The target is an SRPBCC domain-containing protein from Glycocaulis, and the sequence here may cover just one domain of it. The site combines a helical stretch with neighboring strands and loops, and the binder is a 68-residue helical minibinder. All structures and binding changes below are predictions, not observations.

Target sequence: MTLSHDTVRFERSYDAMPEQVFAAGADSEAMSRWAVPGPDHELRYEASDFRVGGRDLARCGAKGDLRFRAEVLYLDIVQNERIVFAETISEAGKPLCAALVSIEIAAAGAGTRQIVTCQVTEFVDGMADGYRHGYGASLDNLAGELARAA

Starting binder: RESVFELVARPGLPSEDRKRLMRAIAERAIRKLREAGEPPIGIPGMVYSVLTPEEAEEVIREFLEALR

The two are predicted to dock like this:
């Protein structure tokens, strides 16, 4: 049996400037605000080191039972333009997937165009759709975070 | 507490059917959040924590009935 692979791609436009969009994705405290579904859930960073070779370690889930974990290794960072990282996701110690994620940011008129590409290797069925729905929904919420931060 | 990944494994479905079932669960979860006016979620895969086990079992039953 071979592993399943899929690529998930998003494109978004924001009224915010490129440096604002970049900063929101570089700041674990900001992400803890905009990347959770509501007051019954928590996204907690146990470590965050935004530099090439740096790592993030985050837990997420229902308050009192943060079963999901994400580990990020940053592979490439070009200020205000690009972030590329490897990511693994597990639930209660069970590995679910590994992905290479590329975030491209560029000025577009008075705002910003963002392209996110997730190349996902599934260890369990459904994790590419986890990116498709979860990441897509989080990018929609990012627009609200950028408006508040302005 | 039993995760969606454990619940989906119980019927012993072929891989293509399991993928379709997981998609159905994710879509139901997104609809639930949207109807509640809740913001989206940050860690990929967390969408599978949105439905209660009971809600997920309902989706599974509906899916299995549709296969028959």
């Amino acid at each position: 049996m071979t592993l399943s692979h899929d690529t998930v791609r998003f494109e978004r436009s924001y009224d915010a400037m490129p440096e604002q969009v970049f900063a929101a994705g570089a700041d674990s405290e900001a992400m803890s605000r905009w990347a959770v579904p509501g007051p019954d859930h928590e996204l907690r960073y146990e470590a965050s080191d935004f530099r090439v070779g740096g790592r993030d370690l985050a837990r997420c889930g229902a308050k009192g039972d943060l079963r999901f974990r994400a580990e990020v290794l940053y592979l490439d960072i070009v200020q205000n333009e690009r972030i590329v990282f490897a990511e693994t996701i597990s639930e209660a110690g069970k590995p679910l997937c590994a992905a290479l994620v590329s975030i491209e940011i560029a000025a577009a008129g008075a705002g910003t165009r963002q392209i996110v590409t997730c190349q996902v290797t599934e260890f369990v069925d459904g994790m590419a759709d986890g990116y498709r729905h979860g990441y897509g929904a989080s990018l929609d919420n990012l627009a609200g975070e950028l408006a508040r931060a302005a | 507490r039993e995760s969606v990944f454990e619940l989906v494994a119980r019927p012993g479905l072929p891989s293509e059917d399991r993928k379709r079932l997981m998609r159905a669960i994710a879509e139901r979860a997104i609809r639930k959040l949207r109807e509640a006016g809740e913001p989206p979620i940050g860690i990929p895969g967390m969408v599978y924590s949105v439905l209660t086990p009971e809600e997920a079992e309902e989706v599974i039953r509906e899916f299995l009935e549709a296969l028959r």

Each round makes replacements in the current lead, which at first is the starting binder. They carry forward only if the variant is predicted to bind better.

## Round 1

Put simply, L33->F, E38->Q and I41->L are predicted to make this binder stick far less tightly. In the lead, binder I41 rests against target P37, while binder L33 and E38 make little contact. The variant cannot be placed reliably, so there are no new contacts to explain the loss.

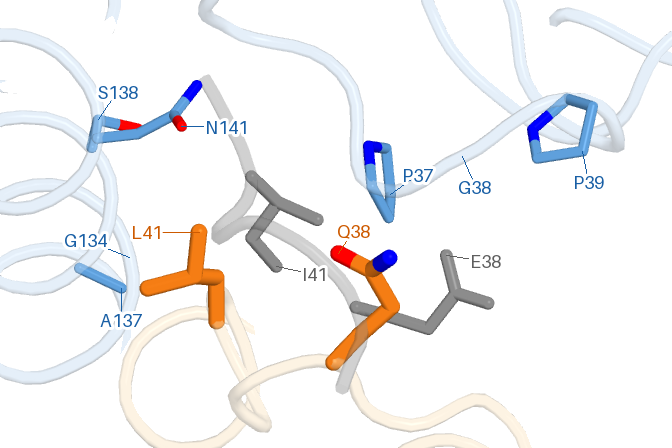
Binder I41->L and E38->Q, overlaid on the earlier pose near target P37, P39 and A137, with old side chains gray, new ones orange and target residues blue. Each close-up shows one of several predicted models, with close polar atoms joined by dashes; only those that persist from model to model count as bonds in the text.

## Round 2

Our model estimates that R18->E, I41->F and V47->A sharply diminish binding. The variant's position on the target is uncertain. Binder R18 forms a salt bridge with target D125 in the lead, so glutamate may bring repulsion, though the bulkier ring beside target P37 could also matter.

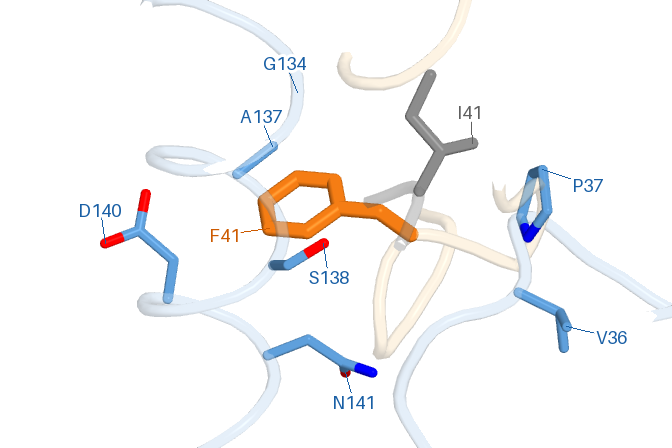
Binder I41->F, overlaid on the earlier pose near target V36, P37 and N141.

## Round 3

The variant with P40->G, I41->P and S49->T shows a predicted affinity gain and becomes the current lead. In the binder's loop, P40 leaned on target A137, whereas G40 makes a backbone hydrogen bond to target N141. Binder P41 keeps the contact with target P37. In the third helix, T49 hydrogen-bonds to target H41 and lies against target F68, both of which serine only grazed. Glycine's flexibility and threonine's extra methyl group plausibly help, but their shares cannot be separated.

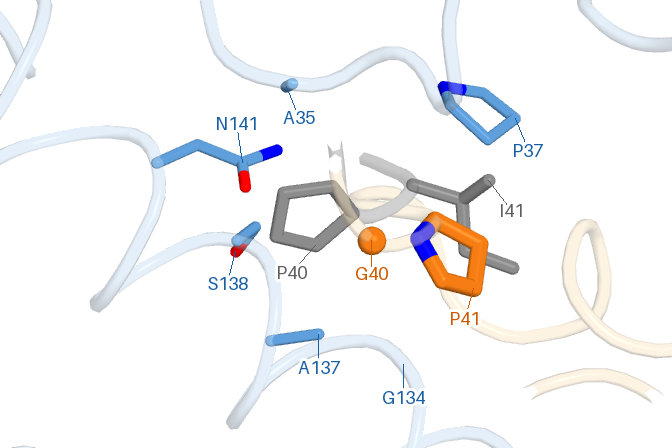
Binder I41->P and P40->G beside target P37, A137 and N141.

## Round 4

Versus the current lead, the variant with F5->Y, M22->F and I43->F is predicted to bind worse. Binder F5 nestles among target F68, E91, L96, V124 and M127, but tyrosine retains only V124, perhaps because its hydroxyl suits this largely nonpolar patch poorly. Binder F22 adds contact with target D125. Binder F43 trades target L43 for F68, A70 and I89, while neighboring binder G42 loses its backbone hydrogen bond with target A35.

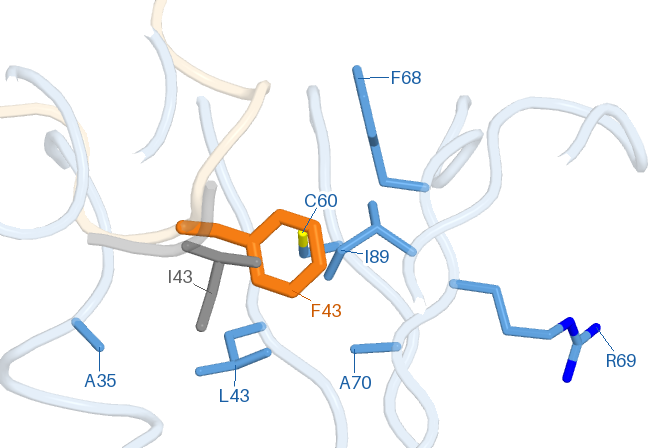
Binder I43->F among target C60, F68, A70 and I89.

## Round 5

Put simply, R1->E, Y48->L and V50->L are expected to make the binder hold on far less tightly. No dependable complex emerges. Of the original residues, only binder Y48 is well engaged, lying over target G126 and hydrogen-bonding to its backbone. Leucine cannot make that side-chain bond, which is a possible cause.

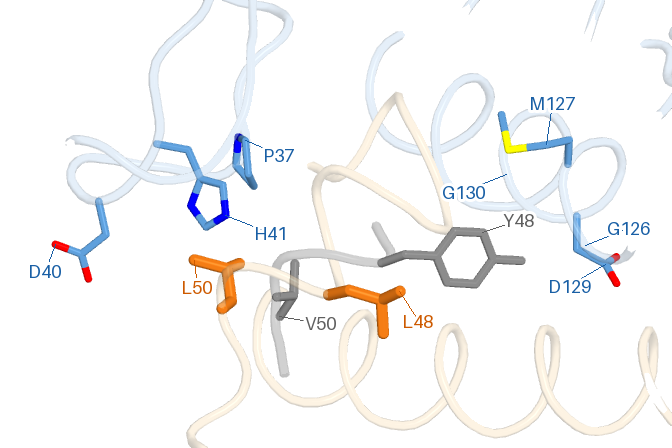
Binder Y48->L and V50->L, overlaid on the earlier pose near target H41, G126 and M127.

## Round 6

Our model estimates that A26->R and I30->W greatly reduce binding. Both original residues sit on the binder's second helix, against target H133. Much larger side chains may crowd this meeting of helices, although the variant's placement is too uncertain to confirm that.

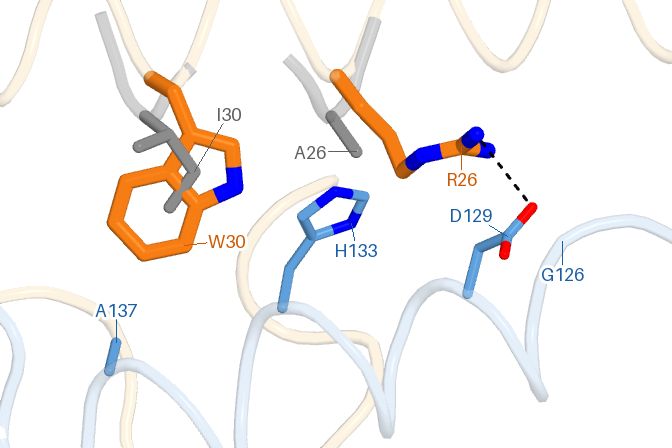
Binder A26->R and I30->W near target D129, H133 and A137.

## Round 7

Pairing E2->K with Y48->L gives a large predicted affinity loss. Binder position 2 has no lasting target contact either way. Binder L48 gives up tyrosine's contact and hydrogen bond with target G126 and merely brushes M127, while binder P41 leaves target P37. Together with round 5, this suggests that the tyrosine matters.

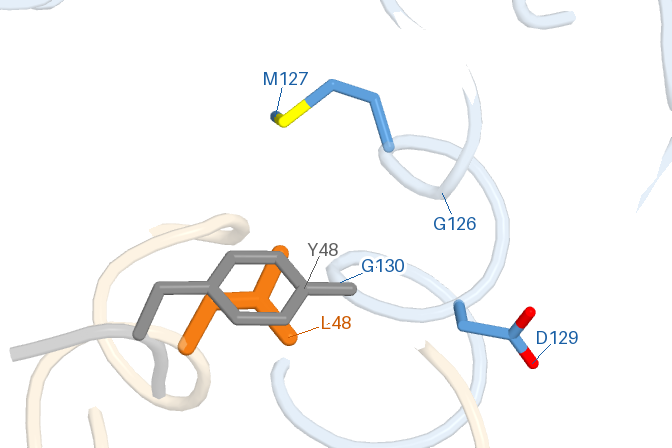
Binder Y48->L beside target G126, M127 and G130.

## Round 8

Versus the current lead, the variant with F5->K, E38->W and T49->Y is predicted to bind far worse. It settles into no trustworthy arrangement. Lysine would bring charge into the nonpolar patch around binder F5, and tyrosine may be too large where binder T49 meets target H41 and F68. Binder E38 only skims the target, so the tryptophan's effect is unclear.

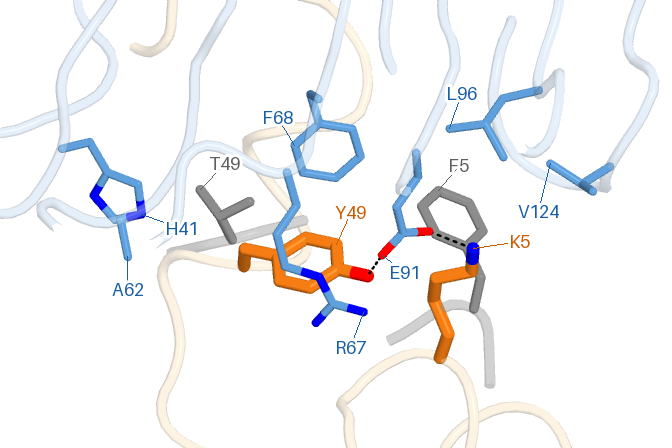
Binder F5->K and T49->Y near target H41, F68, L96 and V124.

## Round 9

Put simply, M22->F, E38->L and I43->H are predicted to make the binder stick more tightly, and all three carry forward. Binder I43 offered nonpolar contact with target L43 and C60. Histidine lies against target C60, A70 and I89 and hydrogen-bonds to E87. It also takes over from binder G42 the backbone bond with target A35.

A ring that can hydrogen-bond seems to suit this pocket, which is nonpolar apart from the glutamate. The credit is still shared: binder F22 covers target D125 as well as G126, as in round 4, and binder L38 stays marginal.

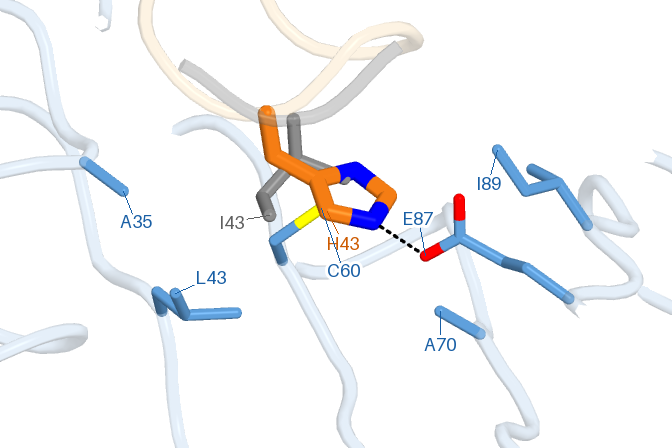
Binder I43->H among target A35, C60, E87 and I89.

## Round 10

Our model estimates that R1->E and M46->F weaken binding substantially. Binder position 1 remains peripheral. Binder M46 meets target V36, P37, H41 and C60, and phenylalanine adds E42, L43 and G61. Elsewhere, binder K19 loses its salt bridge with target E122. The local contacts do not explain the loss, though a rigid ring might shift how the binder sits.

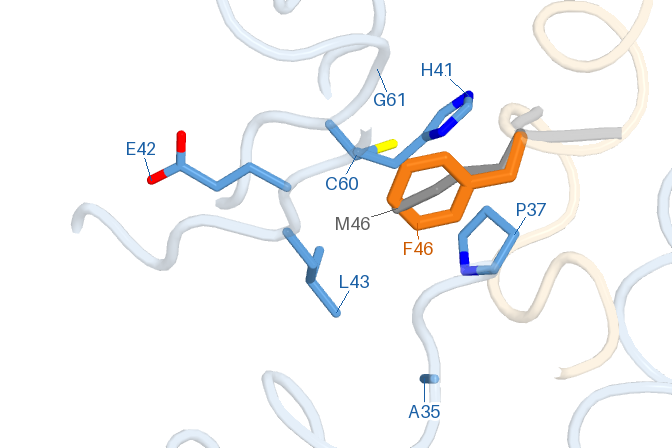
Binder M46->F among target P37, H41, L43 and C60.

## Round 11

Combining F5->M, S15->H and L33->Y brings a large predicted affinity loss. Binder M5 touches target E91 in place of F68, L96, V124 and M127. Binder H15 preserves serine's hydrogen bond to target D125, and binder Y33 stays on target P37 while adding a bond to H41. The vacated nonpolar patch is the likeliest cost.

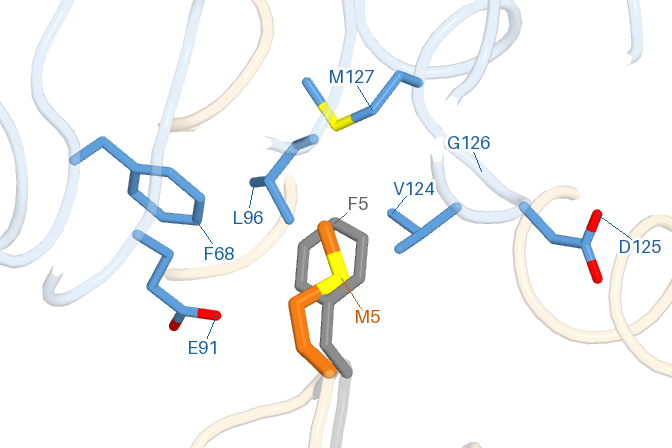
Binder F5->M near target F68, E91, L96 and M127.

## Round 12

Versus the current lead, the variant with F5->I, K19->R and V47->N is expected to bind worse. Binder I5 keeps target F68, L96 and M127 but misses V124. Binder R19 retains lysine's links to target S4 and E122 and forms a salt bridge with D125. Binder N47 bonds to the backbone of target D129 and G130, where valine made little contact, but binder Y48 loses its bond to target G126. The new polar contacts may not repay what is lost, especially as burying polar groups means stripping away water.

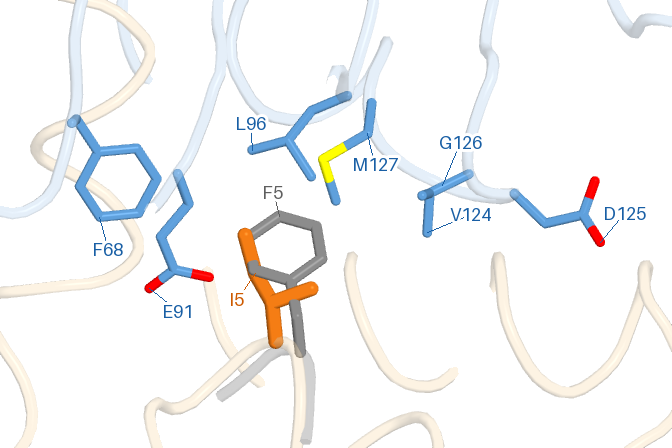
Binder F5->I near target F68, L96, V124 and M127.

## Round 13

Put simply, R10->E and M46->F are predicted to loosen the binder's grip. Binder position 10 has no stable target contact before or after. Binder F46 spreads as in round 10, the bridge from binder K19 to target E122 again disappears, and binder G40 loses its bond to target N141. The repeat casts suspicion on phenylalanine, although both variants also swap an arginine for glutamate.

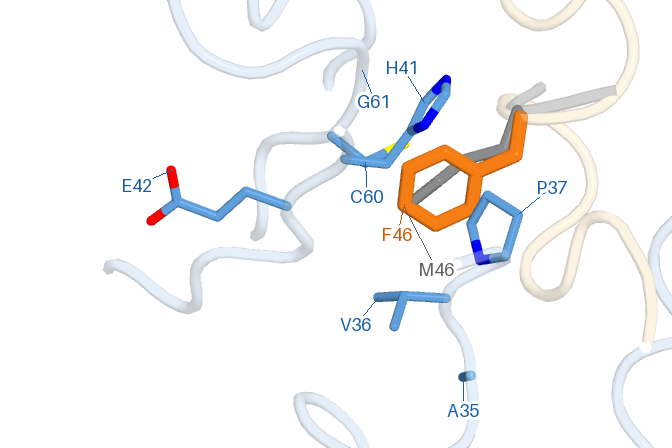
Binder M46->F beside target V36, H41, E42 and G61.

## Round 14

Our model estimates that G45->A and E57->R boost binding, so this variant becomes the current lead. Binder G45 hardly reaches the target, whereas alanine's methyl group meets target F68. Alanine also generally stabilizes a helix better than glycine, and nearby binder M46 and Y48 gain contact with target E42 and M127, respectively. Position 57, on the binder's fourth helix, stays clear of the target, though an effect through charge or folding cannot be excluded.

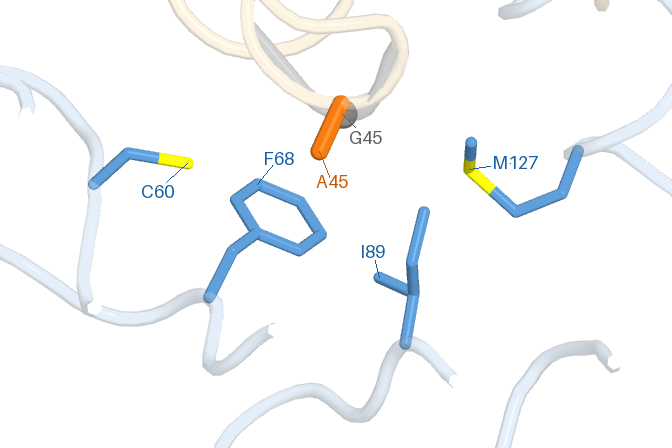
Binder G45->A near target F68, I89 and M127.

## Round 15

The variant with S3->G, F22->L and V50->A shows a large predicted affinity loss. Binder S3 lies against target R67 and hydrogen-bonds to E91, and glycine gives up both interactions. Binder L22 still covers target D125 and G126, and binder position 50 remains marginal. Nearby, binder R18 loses packing with target D125 and binder K19 its bond to target S4. Several small losses may be adding up.

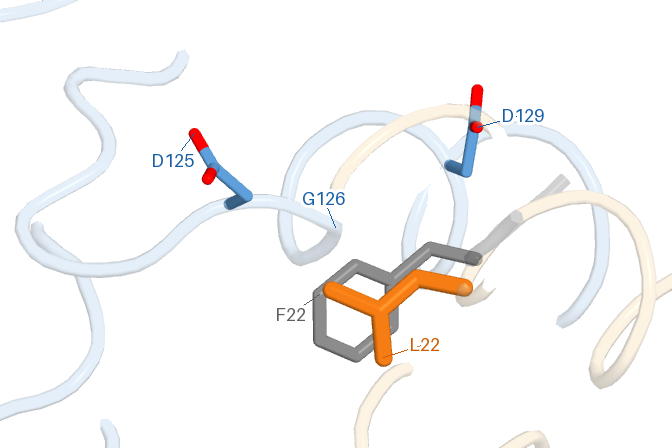
Binder F22->L beside target D125, G126 and D129.

## Round 16

Versus the current lead, the variant with R1->Q, L38->E and H43->I is predicted to bind far worse. Binder positions 1 and 38 touch the target only lightly in either form. Binder I43 meets target L43, C60 and A70 but lacks histidine's bonds with E87 and A35. This supports the reading of round 9, although positions 38 and 43 again change together.

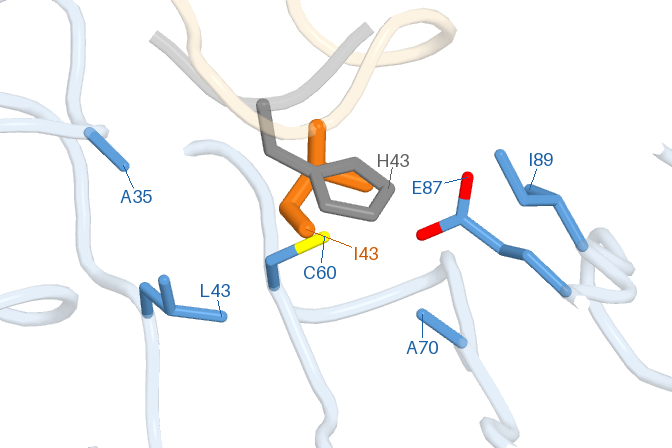
Binder H43->I among target A35, L43, C60 and E87.

## Round 17

Put simply, R18->I, F22->V and M46->D are predicted to make the binder stick less tightly. Binder I18 touches target D125 but cannot form arginine's salt bridge, and binder V22 retains only target G126. Binder M46 spans target V36, P37, H41, E42, L43, C60 and G61, while the short, charged aspartate reaches just P37 and C60. Any of these could contribute.

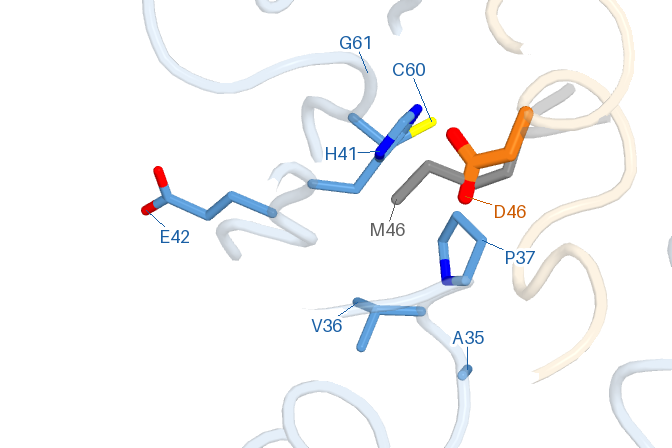
Binder M46->D near target P37, H41 and C60.

## Round 18

Our model estimates that S3->E, I30->V and L33->H diminish binding. Binder E3 keeps target R67 but loses the bond to E91 and sits near D65, where like charges probably repel. The shorter binder V30 holds target H133 but not A137. Binder H33 stays against target P37 and adds a bond to its backbone, apparently too little to compensate.

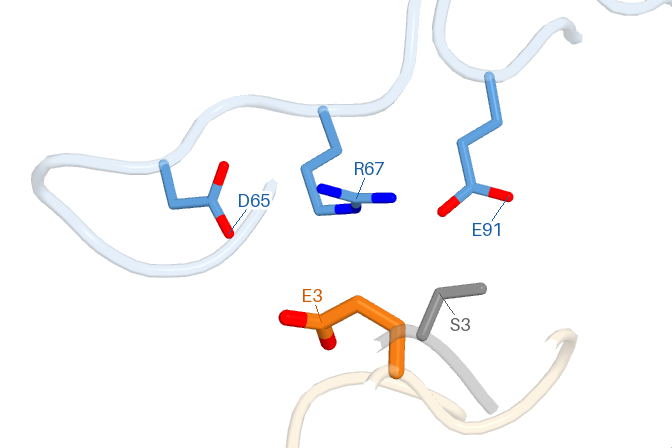
Binder S3->E near target D65, R67 and E91.

## Round 19

Together, K19->L and R23->N give a large predicted affinity loss. Binder K19 forms salt bridges with target E122 and D125 and a hydrogen bond to S4, whereas leucine only rests on D125. Binder N23 hydrogen-bonds to target D129 and H133 but lacks arginine's salt bridge with D129. Binder S15 also loses its bond to target D125. Removing positive charge from opposite this acidic stretch is a likely explanation.

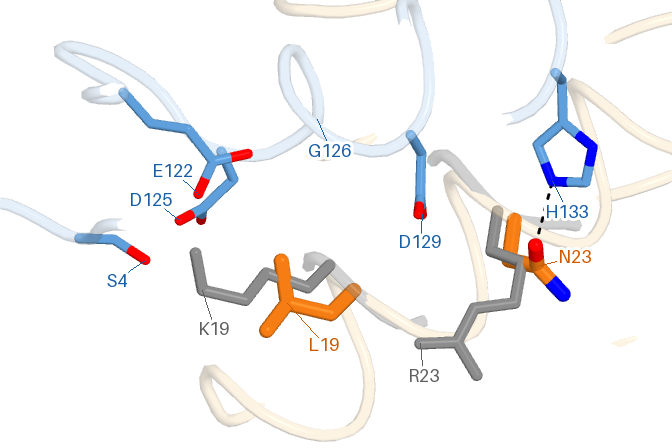
Binder K19->L and R23->N facing target E122, D125 and D129.

## What the predictions favor

The best design is the round 14 variant, which carries M22->F, E38->L, P40->G, I41->P, I43->H, G45->A, S49->T and E57->R. It is predicted to bind far better than the starting binder, and its interface is modelled with confidence.

Final binder: RESVFELVARPGLPSEDRKRLFRAIAERAIRKLREAGLPGPGHPAMVYTVLTPEEAREVIREFLEALR

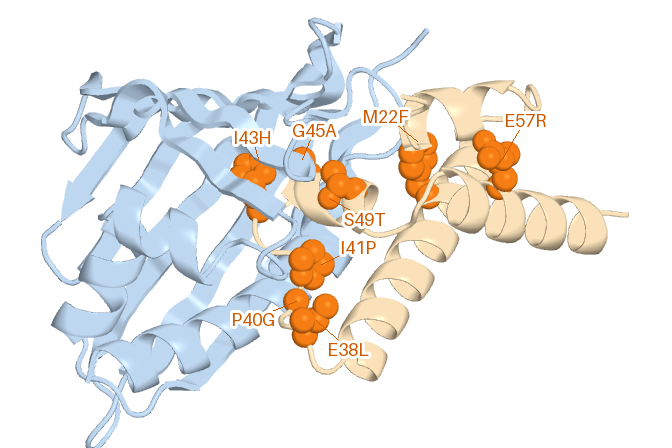
The whole final complex, with the target pale blue, the binder pale orange and side chains that differ from the start as orange spheres.

Because replacements come in groups, the preferences at single positions are inferences. The predictions favor phenylalanine at binder position 5, against target F68, L96, V124 and M127, and a small hydrogen-bonding serine at 3, by target E91. Along the second helix, they favor positive side chains at 18, 19 and 23, facing target E122, D125 and D129, with nonpolar F22, I30 and L33 alongside.

In the binder's loop, they favor G40 and P41, with backbone bonds from positions 40 and 42 to target N141 and S138, and histidine at 43 reaching target E87. The third helix does best with alanine at 45 against target F68, flexible methionine at 46, tyrosine at 48 bonded to the backbone of target G126, and threonine at 49 bonded to target H41.

The predictions argue against removing the positive charges that face the target's acidic stretch, placing acids at binder positions 3, 18 or 46, and enlarging positions 26 and 30 together. They also disfavor leucine at 48 and every substitute tried for F5. Extra contacts alone are a poor guide, since phenylalanine at 46 touches more of the target than methionine, yet both variants carrying it are predicted to bind worse.